# Side-chain requirements of a minibinder against a Paenibacillus FMN reductase

Target, NADPH-dependent FMN reductase from Paenibacillus: MSRIVFIIGSPKEGSRLFGLTDYLEERLAFAGYSVAIVSATELPAEELLRADFSHPAIQHAVELIEEADAIVIASPIYKATYSGALKTILDLIPQKGFEGKAVLPLFIGQSVMHLLAVDYALKSVVAALGGTRILGGVFSVDQWVSRLEDGGFKLTEKLKERLDEAFADLVAELGGYAPRRPTLMH

Starting minibinder, 70 residues: HRMTKIELLVELSKEEIETTPPGKRKGVVRKAAAAVTRHVLLLEGPNADPEKLIAMLAEISKYDDDDSDN

Co-folded model of the target and the binder:
């Protein structure tokens, strides 16, 4: 059973970034993958900032990442790059922690102008962690993700199409076999 | 990959402009053109193909001055 871990670098709950990660997570879970979430909003903030590897929640997050076959790395674009919150999680990952794993990046910003800068910055960290299987990923802007009153998100059709392509690329990278579907997702 | 990163930047720029209200497109077009130009010059330098760069910039500018102004 292929294990997929989302590393979500939003420092805030309710970010439009969750419109992307919720969509992809739902697709992967319906396809029968084991999906776990490592989110900056759910980890102890002081321990993240101080790189305190001894905290049990930090150790559990690192174990999930180490056991994963694929990592979805998601971040808002802050100051032309991924968030500081994402970096605090990445700093916890042991040497070679991405070795042998497929890596799928997801980004959202106010404009597309920083696409190439953030792509370079992330690829540098992934390579330093031994990752060589970096997929093209998805880059979005805020205006393609609308907030709904129920707390959900509405994505443009073109954004969904790119997320579906990223889903297909990830499945192909994991061997292309059809994983067992979850029983009664609805 | 299906597209180079520069090609992806151009395609996403066109989509961002298309989804921007017509009265606000000029700023988005300017930022997109600057980003494409900067990336081409920084990464390709003397190997940059000026005809290809001009074509990409024309594609982006076309969305600013499309028939919606008429």

The site combines a hydrophobic stretch of the target (Val112, Met113, Leu115 and Leu116) with polar groups on Ser111, Gln143 and Trp144 and the charges of Asp119, Lys158 and Arg162. The starting binder engages it mainly through helix 1, with further contacts from helix 2.

Every structure and binding outcome described here is computed rather than measured. Each design is made from, and compared with, the best design so far, called the parent.

## Helix 1 along the hydrophobic stretch and nearby charges

With the starting binder as the baseline, serine 13 to leucine raises predicted affinity for the target. In helix 1, Ser13 only grazes target Val112, whereas Leu13 packs against both Val112 and Met113. Binder Leu9 moves from target Val112 to Met113, and binder Glu16 gains a hydrogen bond to target Ser111. A larger aliphatic side chain probably covers this nonpolar surface better than a small hydroxyl does. Leu13 is carried forward.

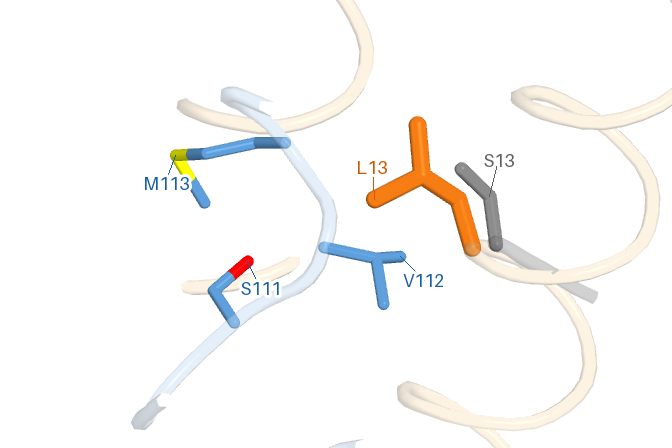
Serine 13 to leucine beside target Ser111, Val112 and Met113, with the old side chain gray, the new one orange and target residues blue. These views use one predicted model apiece and draw its polar contacts as dashes; the text goes by what most predictions agree on, which may be fewer bonds.

Consider glutamate 15 to valine. Relative to the parent, predicted affinity is greatly lowered. Binder Glu15 lies against target Trp144 and Lys158 and forms a salt bridge with Arg162, while the valine design cannot be placed reliably on the target. Loss of the charge pair is a likely cause, and valine's low helix propensity may add to it.

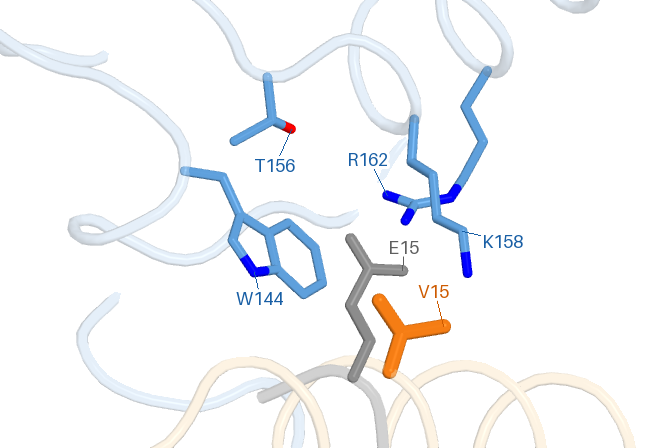
Glutamate 15 to valine, with target Trp144, Lys158 and Arg162.

Against the target, combining lysine 5 to arginine, leucine 9 to lysine and glutamate 16 to lysine makes for a far worse predicted binder. In the parent, Lys5 pairs with target Asp119, Leu9 rests on target Met113 and Leu116, and Glu16 hydrogen bonds to target Ser111 and the Val112 backbone. No dependable binding mode remains. A charge on the hydrophobic stretch and the loss of a hydrogen-bond acceptor could each be harmful, but their effects are not separated.

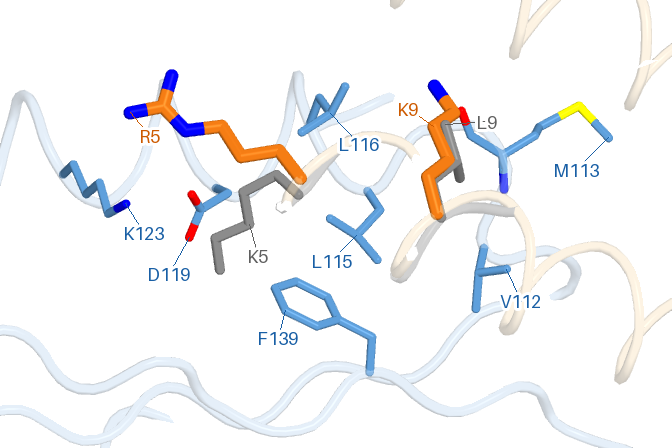
Lysine 5 to arginine and leucine 9 to lysine, laid onto the parent's pose near target Met113, Leu116 and Asp119.

## Helices 2 and 3 and the polar end of helix 1

Applied to this binder, glutamate 51 to arginine is predicted to be beneficial for binding. Neither residue holds a steady target contact from this helix 3 position. Elsewhere, binder Leu9 gains packing with target Val112 and Leu115, and binder His39 with target Ala117, while binder Lys5 leaves target Leu116. The effect may be indirect, as no contact at position 51 explains it. Arg51 joins Leu13 in the parent.

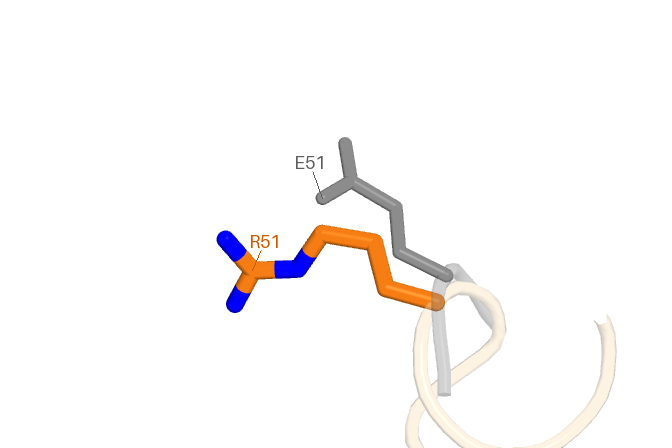
Glutamate 51 to arginine, with the earlier binder laid onto the new pose and no target residue near enough to draw.

Our model suggests that threonine 19 to serine hinders recognition of the target. At the end of helix 1, both residues hydrogen bond to target Gln143 and Trp144, but serine packs against Gln143 instead of Trp144. Threonine's methyl group may therefore supply useful contact with the indole ring, although packing also changes further along the helix.

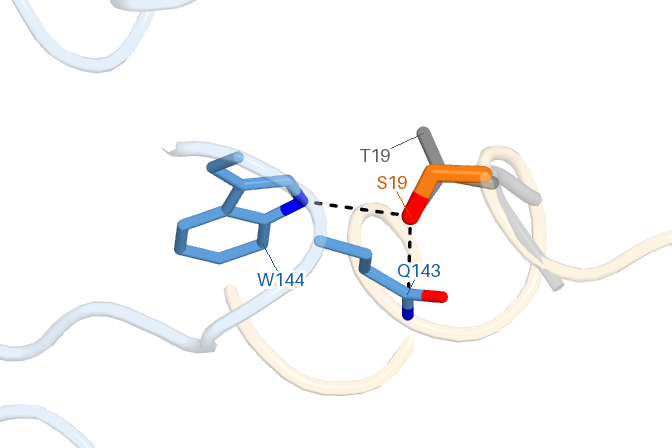
Threonine 19 to serine, with target Gln143 and Trp144.

Predicted binding of the lysine 26 to arginine design roughly parallels that of the parent. This helix 2 substitution preserves the positive charge, and neither side chain engages the target consistently in this pose. The parent keeps Lys26.

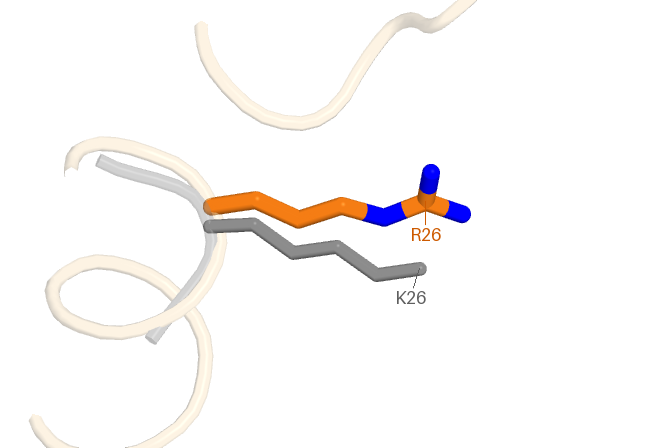
Lysine 26 to arginine, with no target residue close enough to show.

## The binding face of helix 1 and its helix 2 neighbors

With the parent as the baseline, glutamate 16 to aspartate sharply lowers predicted affinity. Binder Glu16 hydrogen bonds to target Ser111 and the Val112 backbone, touches Val141, and bonds through its own backbone to Gln143. The aspartate design yields no trustworthy pose. Because the charge is preserved, the shorter side chain's lack of reach is a plausible explanation.

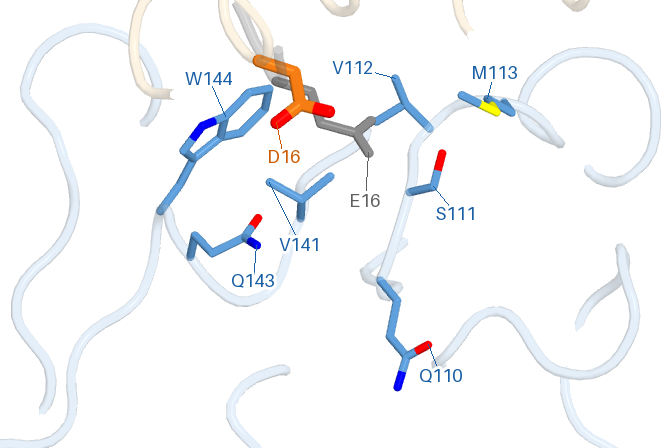
Glutamate 16 to aspartate, with target Ser111, Val112, Val141 and Gln143.

Consider lysine 5 to glutamine, glutamate 15 to isoleucine and leucine 43 to phenylalanine together. Predicted affinity falls far below the parent's, and the binder's placement becomes uncertain. The design removes the charges that pair with target Asp119 and Arg162, and enlarges a helix 2 residue that sits against target Leu116 and Tyr120. The result resembles that of valine at binder position 15, but any of the three substitutions could contribute.

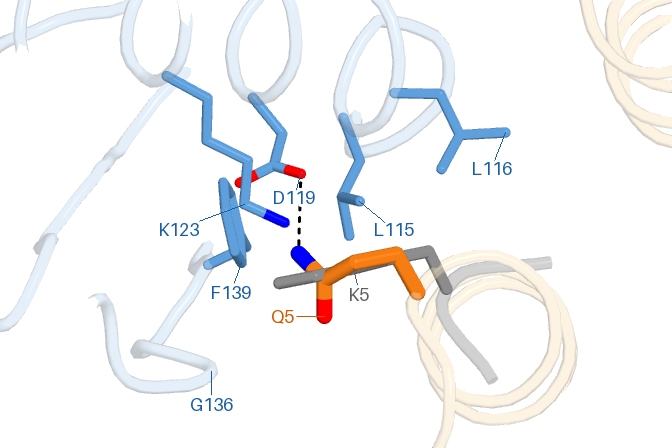
Lysine 5 to glutamine, with target Asp119, Lys123 and Gly136.

Against the target, leucine 13 to tyrosine makes for a much worse binder in the prediction. Tyr13 retains packing with target Val112 and Met113 and even adds a hydrogen bond to the Met113 backbone. However, binder Lys5, Ile6 and Leu9 lose packing with target Asp119, Leu116 and Leu115, respectively. The bulky ring may disturb the seating of helix 1, though the contacts do not fully account for so large a loss.

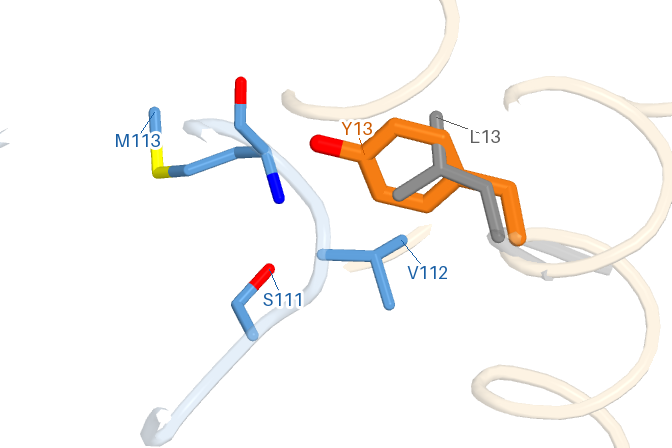
Leucine 13 to tyrosine, with target Ser111, Val112 and Met113.

Applied to the parent, glutamate 16 to asparagine is predicted to be strongly detrimental to binding. Where glutamate bonds to target Ser111 and the Val112 backbone, asparagine leaves the complex without a well-defined arrangement. Like aspartate, it is one carbon shorter than glutamate, which supports the inference that length matters here, although it also removes the charge.

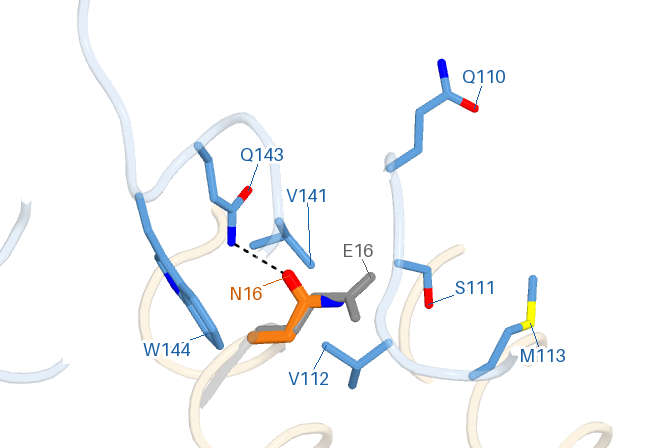
Glutamate 16 to asparagine, with target Ser111, Val112, Val141 and Gln143.

Our model suggests that leucine 12 to histidine, histidine 39 to asparagine and leucine 43 to valine jointly hinder recognition. Binder His12 keeps leucine's contacts with target Val112, Trp144 and Arg162 and adds Leu115 and Phe139. In helix 2, Asn39 retains target Leu116 but loses His114 and Ala117, and binder Val43 scarcely reaches target Leu116 and Tyr120. Binder Lys5 also loses its salt bridge and its hydrogen bond to the target Gly136 backbone. These losses, or a polar ring in a largely nonpolar setting, could explain the decline.

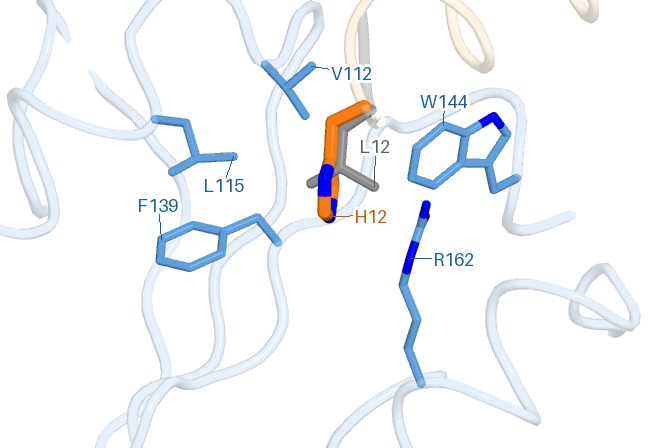
Leucine 12 to histidine, with target Val112, Leu115, Phe139, Trp144 and Arg162.

The design with leucine 8 to phenylalanine, leucine 13 to methionine and threonine 20 to valine greatly underperforms the parent in predicted binding. Parent Leu8 contacts target Leu115 and Phe139, Leu13 covers target Val112 and Met113, and the binder's loop residue Thr20 hydrogen bonds to target Gln143. Without a reliable pose for the new design, altered hydrophobic shape cannot be distinguished from loss of the hydroxyl as the cause.

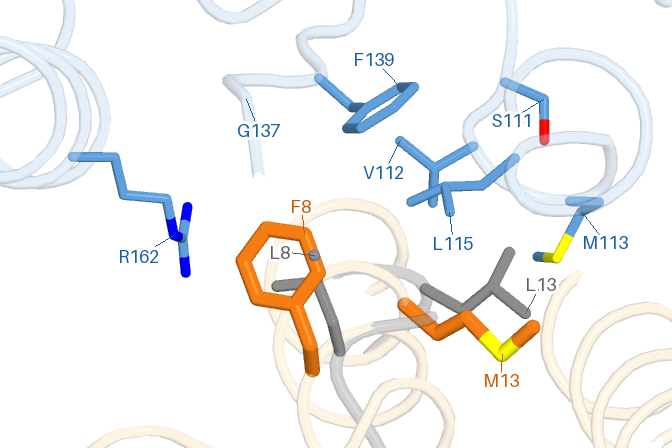
Leucine 13 to methionine and leucine 8 to phenylalanine, with target Val112, Met113, Leu115 and Phe139.

## Around target Met113 and Phe139

With the parent as the baseline, leucine 8 to threonine, alanine 32 to glycine and alanine 35 to lysine together lower predicted affinity. Binder Thr8 loses target Phe139 and only brushes Leu115. In helix 2, Gly32 gives up alanine's marginal contact with target Met113, while Lys35 packs there as Ala35 does. Reduced hydrophobic coverage and a helix loosened by glycine are both possible reasons.

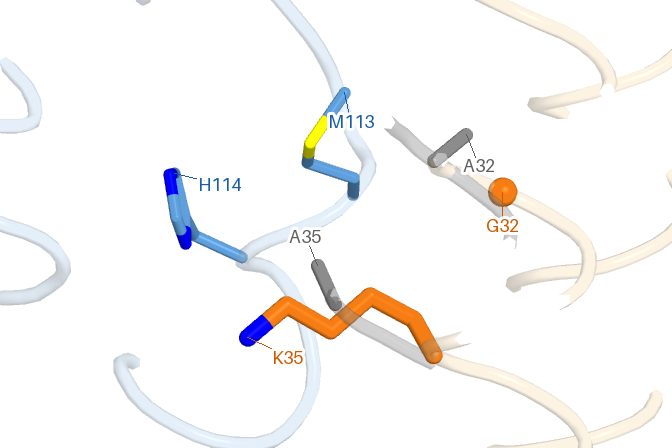
Alanine 35 to lysine and alanine 32 to glycine, with target Met113 and His114.

Consider leucine 12 to tyrosine, glutamate 15 to aspartate and alanine 32 to methionine. Predicted affinity is about the same as that of the parent, which is retained. Binder Tyr12 adds packing with target Leu115 and Phe139 and a hydrogen bond to the Phe139 backbone, and binder Met32 settles against target Met113. Binder Asp15 loses target Lys158 but keeps Trp144 and the Arg162 salt bridge. Gains and losses may offset each other, and the tolerance of aspartate in this combination suggests that charge matters more than length at position 15.

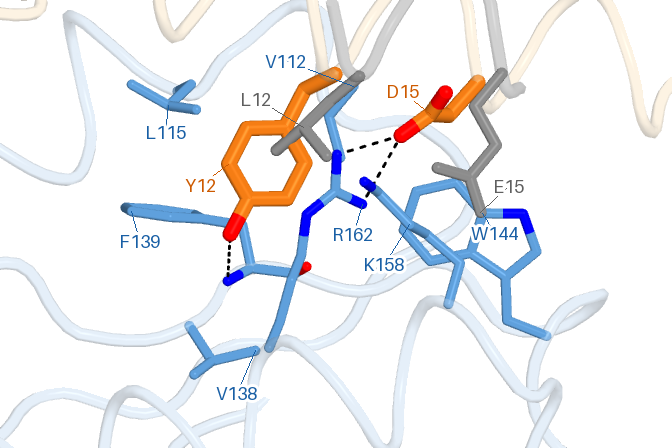
Leucine 12 to tyrosine and glutamate 15 to aspartate, with target Phe139, Trp144, Lys158 and Arg162.

Against the target, combining proline 22 to alanine, lysine 26 to arginine and arginine 30 to leucine makes for a far better predicted binder. None of these positions has a steady target contact in the parent. The pose now shifts, and in helix 2 Arg26 hydrogen bonds to the backbone of target Gln110 while Leu30 packs against target Met113. Ala22, in the preceding loop, stays out of the interface.

Binder Lys5 gains packing with target Leu115, Gly136 and Phe139, whereas Leu13 loses target Met113 and Glu16 loses target Val141 and Gln143. Arg26 alone is about neutral, so the gain appears to require at least one of the other substitutions. Leucine plausibly suits the methionine surface, and removing proline may let the loop adjust, but neither is tested alone. All three are kept.

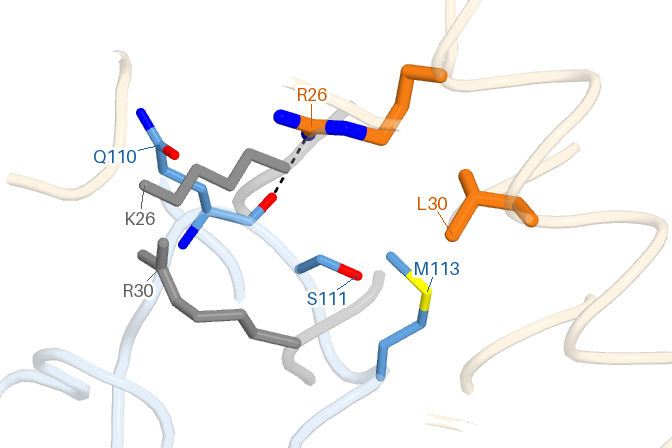
Lysine 26 to arginine and arginine 30 to leucine near target Gln110, Ser111 and Met113, with the earlier binder laid onto the new pose.

## The complete interface

Best design overall: HRMTKIELLVELLKEEIETTPAGKRRGVVLKAAAAVTRHVLLLEGPNADPRKLIAMLAEISKYDDDDSDN

This binder carries Leu13, Ala22, Arg26, Leu30 and Arg51. It is predicted to bind far better than the starting design, with a confidently modelled interface. In its shifted pose, binder Val29, Leu30, Ala33 and Ser61 gather around target Met113. Helix 3 takes over the surface previously covered by binder His39 and Leu43, with Arg51, Leu53 and Ile54 between them contacting target Leu116, Ala117 and Tyr120.

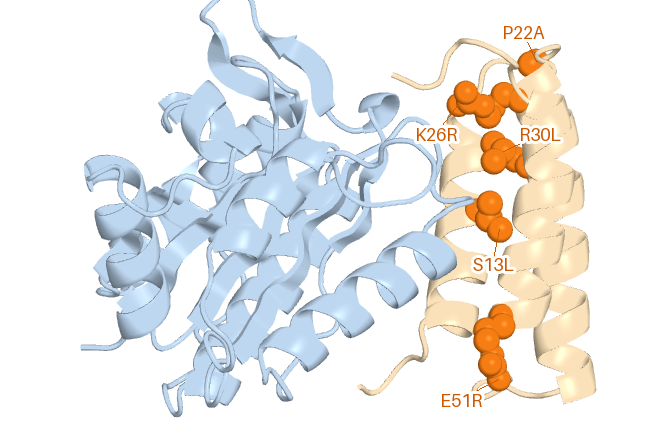
The final complex, with the target pale blue, the binder pale orange and side chains that differ from the start as orange spheres.

The predictions favor a hydrophobic face over target Val112, Met113, Leu115 and Leu116, supplied here by leucines at binder positions 8, 9, 12, 13 and 30, with support from helix 3. Around that face they favor a full-length glutamate at 16 for target Ser111 and the Val112 backbone, an acidic residue at 15 for target Arg162, and threonine at 19 for target Gln143 and Trp144. Arginine is preferred to glutamate at 51, and Ala22, Arg26 and Leu30 are supported as a set. Binder Lys5 complements target Asp119, although it is never substituted alone.

The predictions disfavor shortening positions 16 or 19, placing a branched nonpolar residue at 15, and using either serine or tyrosine at 13. An added contact or hydrogen bond is not enough by itself, and is best judged alongside what the rest of the interface loses.